# Minibinder design against a carboxypeptidase regulatory-like domain-containing protein

A loop phenylalanine, set between a glycine and a proline, is the landmark of this site on a carboxypeptidase regulatory-like domain-containing protein from unclassified Armatimonadota. The site also includes methionine-bearing strands and charged loops.

Target sequence: MAVLVAVFVAGCNSASTKGKWVMANQAIGSAADAPPEIISGMELELLNNGRFKMTGFPPLEGTYTDSNGILTLKPTEKRAPTYKLVWEKDRYRQEEPKLNAPTFWVRPPEPAPAKK

Starting minibinder, 71 residues: SLDALVETAKELYRLAQELTKGDPDKSEYIREAFDAMMAEYRKGRLKRGGAIQAILFLSANIKEAKEALAQ

Backbone model:
């Protein structure tokens, strides 16, 4: 009876980070506990191989790390900036002082369509 | 509102261009990205998420440019 659970590596996978995230924000004047609203058209995908893809202007791709509650996106394009997002329970938060509310990245509300 | 977000992006674009004019490759990259967003806006196809992402892109560039100047 030596069925061993490989506990040593059980927590090292970043499976909770990988996959698709969509943009959301908090409506100005909403209750403090109100869930953020999904903003259509913007996606961030964190791949198993440590790479990311992000839609936008411009669309970006590169590598990511997730350490100490900070997700760092480093684009392959050297002229593009590095992005840092802060983990909060079940979402990433991205601050911009010129926006009236923080931008969040949350899991999509329904399963992704079929993989092609 | 979308129009307000685009006005914010324009303000940030002007600042980003001022801060990067000593680096033509970066300035051109930022201009190409901003022009793409504006083209979608003029066609009535830009969504709020696109404008927000463009603002975040411009803000991140401004932050890096300021840090480089402050060395």
């Amino acid at each position: 009876m030596a069925v061993l659970v490989a506990v040593f590596v059980a927590g090292c996978n970043s499976a909770s980070t990988k996959g698709k995230w969509v943009m959301a924000n908090q409506a100005i004047g909403s209750a403090a506990d109100a869930p953020p609203e999904i903003i259509s058209g913007m996606e961030l995908e964190l791949l198993n191989n440590g790479r990311f893809k992000m839609t936008g202007f411009p669309p970006l791709e590169g590598t990511y790390t997730d350490s100490n509650g900070i997700l760092t996106l480093k684009p392959t394009e050297k002229r593009a900036p590095t992005y840092k997002l802060v983990w909060e329970k079940d979402r990433y938060r991205q601050e911009e002082p010129k926006l009236n509310a923080p931008t969040f990245w949350v899991r999509p509300p329904e399963p992704a369509p079929a993989k092609k | 509102s979308l129009d307000a977000l685009v006005e914010t992006a324009k303000e940030l674009y002007r600042l980003a261009q001022e801060l990067t004019k000593g680096d033509p490759d970066k300035s051109e990259y930022i201009r190409e990205a901003f022009d793409a967003m504006m083209a979608e806006y003029r066609k009535g196809r830009l969504k709020r998420g696109g404008a927000i992402q463009a603002i975040l892109f411009l803000s991140a560039n401004i932050k890096e440019a300021k840090e480089a100047l402050a060395q």

All structures and binding effects described here are computed, and none is measured. Each round mutates the parent sequence, meaning the best binder so far.

## The methionine patch and the phenylalanine loop

In round 1, G49A in helix 3 is computed to be neutral. The glycine only grazes the target, whereas alanine's methyl rests on target Ile39 and Met42. The added contact brings no evident gain, and the parent sequence stays.

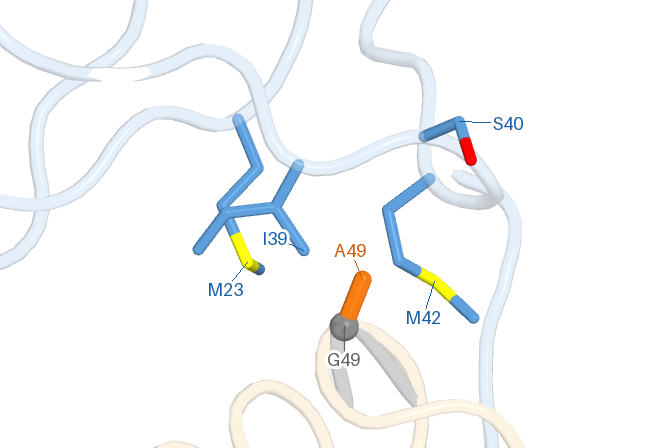
G49A beside target Met23, Ile39, Ser40 and Met42, with the old side chain gray, the new one orange and target residues blue. The close-ups each come from a single predicted structure, whose polar contacts are dashed; the text counts only contacts that most of the models share.

Round 2, A36L+F57L in helices 2 and 3, underperforms in silico by a wide margin. Binder Phe57 lies against target Pro58 and Pro81, but leucine there only skims Pro81, and binder Leu36 adds little. Binder Ala33 and Met37 also lose the phenylalanine loop. Aromatic rings stack well on prolines, so the missing ring is a likely cause, though it is not tested alone.

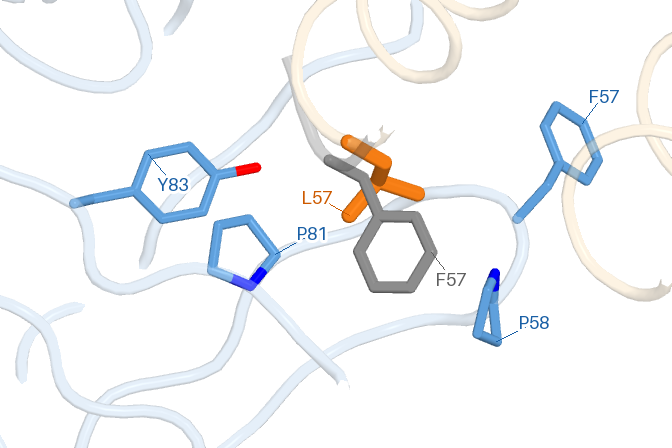
Binder F57L with target Phe57, Pro58, Pro81 and Tyr83.

Round 3, A33V+L46M, leaves the modelled interaction about level and is dropped. On helix 2, valine adds target Phe57 to alanine's contact with target Pro58. In the binder's loop, methionine gives up leucine's hold on target Phe57, so the changes may cancel.

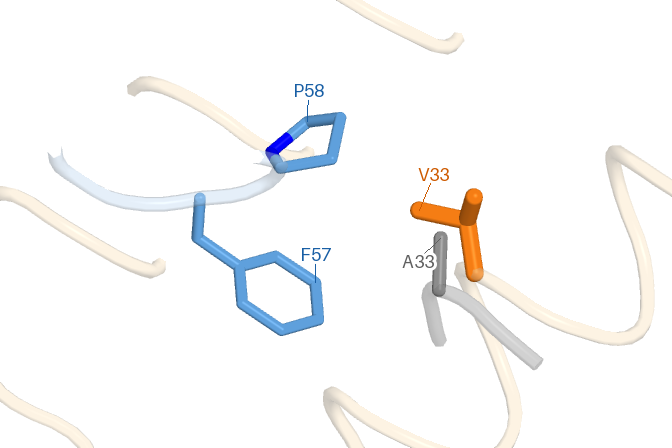
A33V next to target Phe57 and Pro58.

With A33W+L56N, round 4 is expected to bind much like the parent sequence, which stays. Tryptophan hydrogen-bonds to the target Phe57 backbone, and on helix 3 asparagine replaces leucine's packing against target Thr103 with a hydrogen bond. Binder Phe57 loses target Pro58, possibly offsetting these gains.

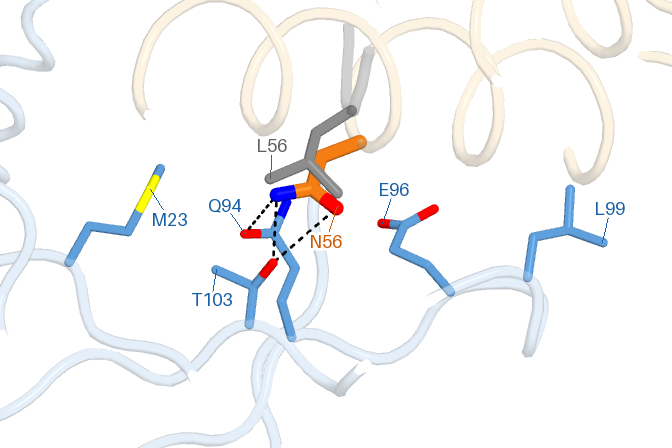
L56N among target Gln94, Glu96, Leu99 and Thr103.

Round 5, K26S+E40Y in helix 2, is about even by the score and is not kept. Tyrosine lies against target Phe57 as glutamate does, and serine, like lysine, scarcely reaches target Arg79.

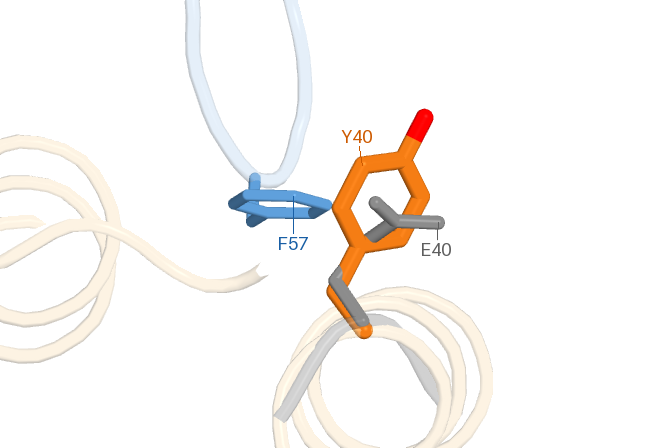
E40Y beside target Phe57.

In round 6, Y29M+Q53Y is computed to be unfavorable. On helix 3, glutamine contacts target Met42 and Gly56; tyrosine adds Met54 and shifts a backbone hydrogen bond from target Phe57 to Pro58. On helix 2, methionine keeps target Arg79 and Ala80 but loses Glu77. Either that loss or an awkward fit of the rigid new ring could be responsible.

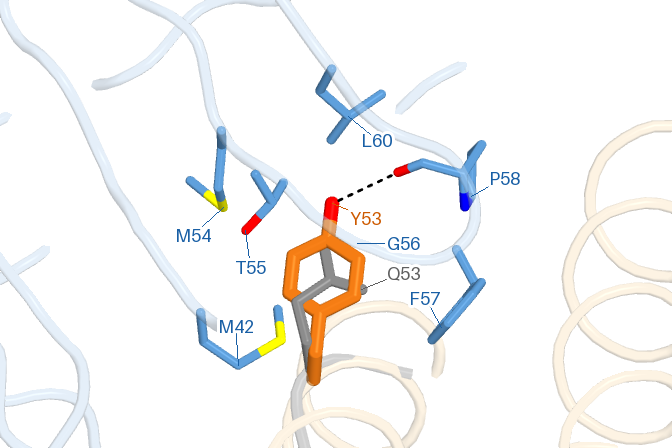
Q53Y with target Met42, Met54, Gly56, Phe57 and Pro58.

Round 7, A36W+N61V in helices 2 and 3, makes little difference in silico and is set aside. Tryptophan covers target Phe57, which alanine hardly reaches, but binder Glu40 and Leu46 lose that ring, suggesting a mere exchange of partners. Valine keeps asparagine's contact with target Pro81.

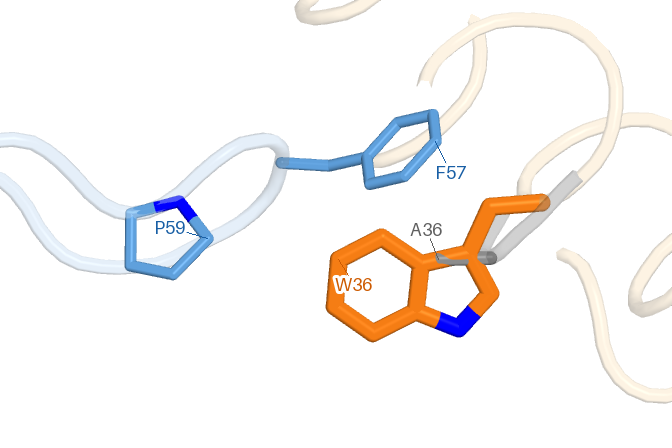
A36W near target Phe57 and Pro59.

## The lysine loop and the hydrophobic surfaces

In round 8, T8R in helix 1 is computed to be neutral and is not retained. Threonine only brushes target Lys98, while arginine lies along it and hydrogen-bonds to its backbone. Bringing two positive side chains together may offset the new bond.

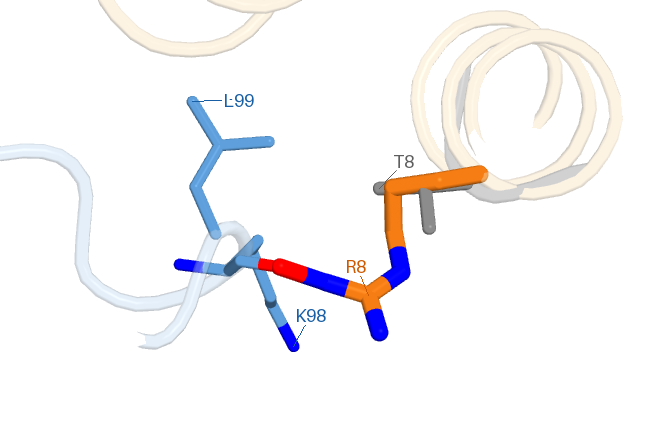
T8R beside target Lys98 and Leu99.

Round 9, A54F in helix 3, outperforms in silico and becomes the parent sequence. Alanine is almost out of reach of target Phe57, and phenylalanine closes the gap. Packing between the two aromatic side chains plausibly explains the gain.

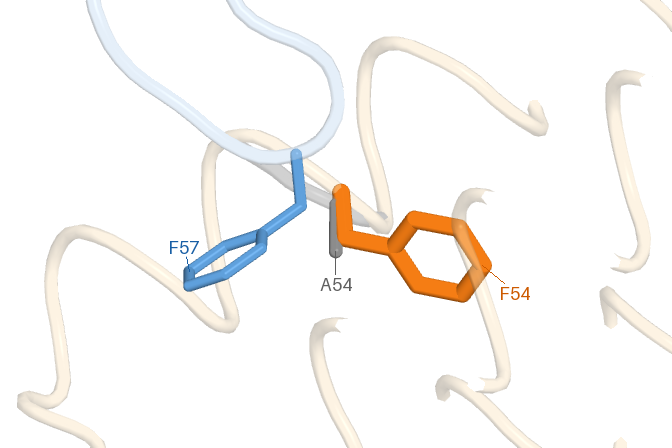
A54F with target Phe57.

Round 10, I52R in helix 3, roughly ties by the score, so isoleucine stays. Arginine preserves the contact with target Met23, adds Asn25 and Leu99, and hydrogen-bonds to target Thr103 and the Ala101 backbone. The cost of stripping water from its charge may absorb the benefit.

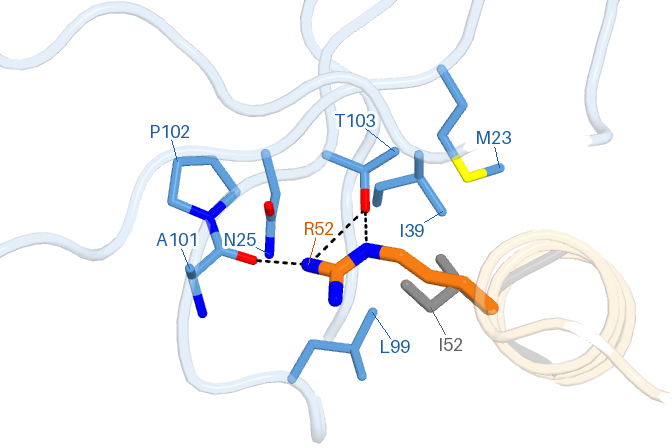
I52R among target Met23, Asn25, Leu99, Ala101 and Thr103.

Round 11 repeats G49A on the current parent sequence, and the modelled interaction is essentially unchanged. The methyl again settles against target Ile39 and Met42 to no clear advantage, and glycine remains.

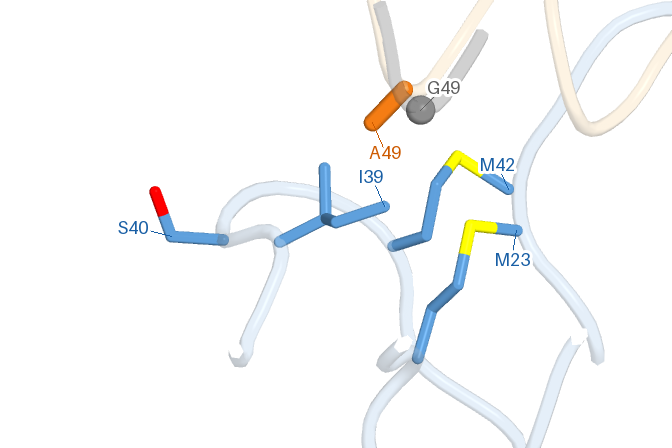
G49A near target Met23, Ile39, Ser40 and Met42.

## Helix 3 along the target's loops and strands

In round 12, M37V+E64D is expected to be a stronger binder, and both mutations carry forward. The shorter side chains keep their partners: valine on helix 2 meets target Phe57, while aspartate on helix 3 touches target Pro81 and bonds to the Thr82 backbone. Elsewhere, binder Thr8 gains target Lys98 and binder Arg48 bonds to target Asn25, but binder Ala33 and Phe54 lose the phenylalanine loop. These contacts do not clearly explain the improvement.

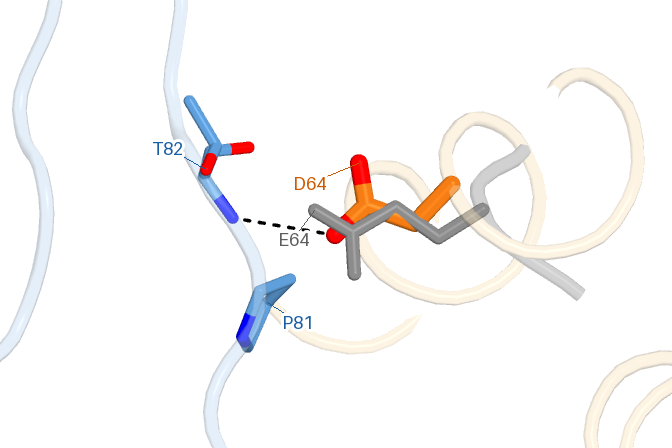
E64D beside target Pro81 and Thr82.

Round 13, S59E+D64E in helix 3, is inferior by the score. Binder Ser59 hydrogen-bonds to target Glu96; glutamate forfeits that bond and rests on target Pro97. Binder position 64 keeps its contacts, which points toward the lost serine, although the reversion may also matter.

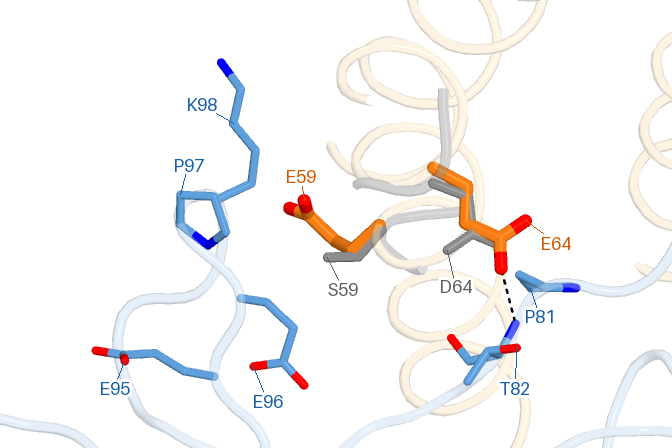
S59E+D64E with target Pro81, Thr82, Glu96 and Pro97.

With D25E+Q53M in round 14, the modelled interaction gets stronger, and the pair enters the parent sequence. On helix 2, glutamate touches target Arg79 as aspartate does. Methionine gives up glutamine's bond to the target Phe57 backbone, keeps target Met42 and Gly56, and adds Met23, Met54 and Trp105. A flexible nonpolar chain probably suits this greasy patch, though neither mutation is isolated.

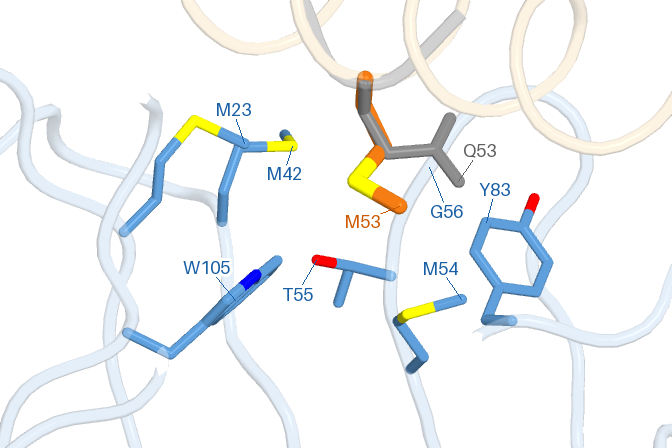
Q53M among target Met23, Met42, Met54, Gly56 and Trp105.

Round 15, T8R+S59E, is computed to be unfavorable. Glutamate trades serine's bond to target Glu96 for one to the Lys98 backbone. Arginine makes only glancing contact where threonine had rested on target Lys98, and binder Glu11 loses its salt bridge to that lysine.

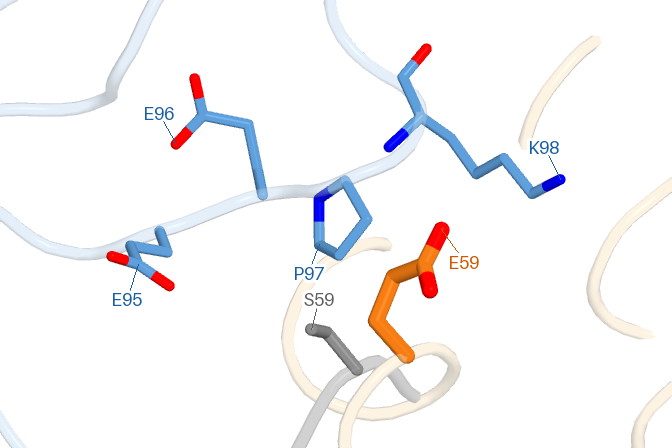
S59E beside target Glu95, Glu96, Pro97 and Lys98.

In round 16, I52R+S59E is expected to be a weaker binder. Arginine keeps target Met23 and bonds to Thr103, while glutamate replaces serine's hydrogen bond with a like charge near target Glu96. Since T8R and I52R are each neutral alone on earlier parent sequences, the lost serine bond is the likeliest common cause of the S59E setbacks.

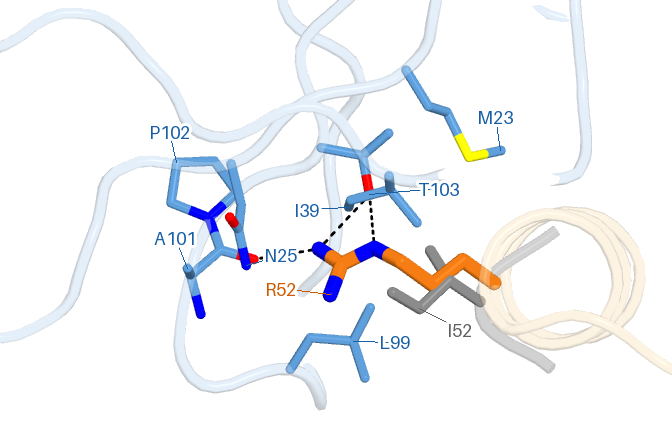
I52R with target Met23, Ile39 and Thr103.

## The whole interface

The best design comes from round 14, carries D25E+M37V+Q53M+A54F+E64D, and is far superior to the start by the score. Its interface is predicted with confidence.

Final sequence: SLDALVETAKELYRLAQELTKGDPEKSEYIREAFDAVMAEYRKGRLKRGGAIMFILFLSANIKDAKEALAQ

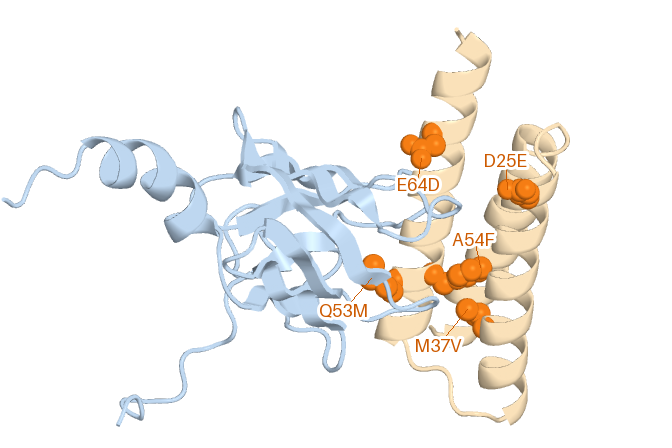
The final complex, with the target pale blue, the binder pale orange and side chains that differ from the start as orange spheres.

The predictions favor an interface carried mainly by binder helix 3: flexible, nonpolar Met53 against the target's methionines and Trp105, aromatic Phe57 against target Pro58 and Pro81, and small Ser59 donating a hydrogen bond to target Glu96. Phenylalanine at binder position 54 is favorable when introduced, although its contact with target Phe57 does not persist.

Around this core, binder Val37, Glu40 and Leu46 cover target Phe57, binder Glu25 and Tyr29 lie along target Arg79, binder Asp64 bonds to the target Thr82 backbone, and binder Glu11 pairs with target Lys98. The shorter side chains at binder positions 37 and 64 are supported only as a pair.

The predictions argue against glutamate at binder position 59, leucine at 57 and the combination Y29M+Q53Y, all judged from double mutants. Extra contacts from binder positions 8, 33, 36, 49 and 52 bring no computed advantage in the variants tried.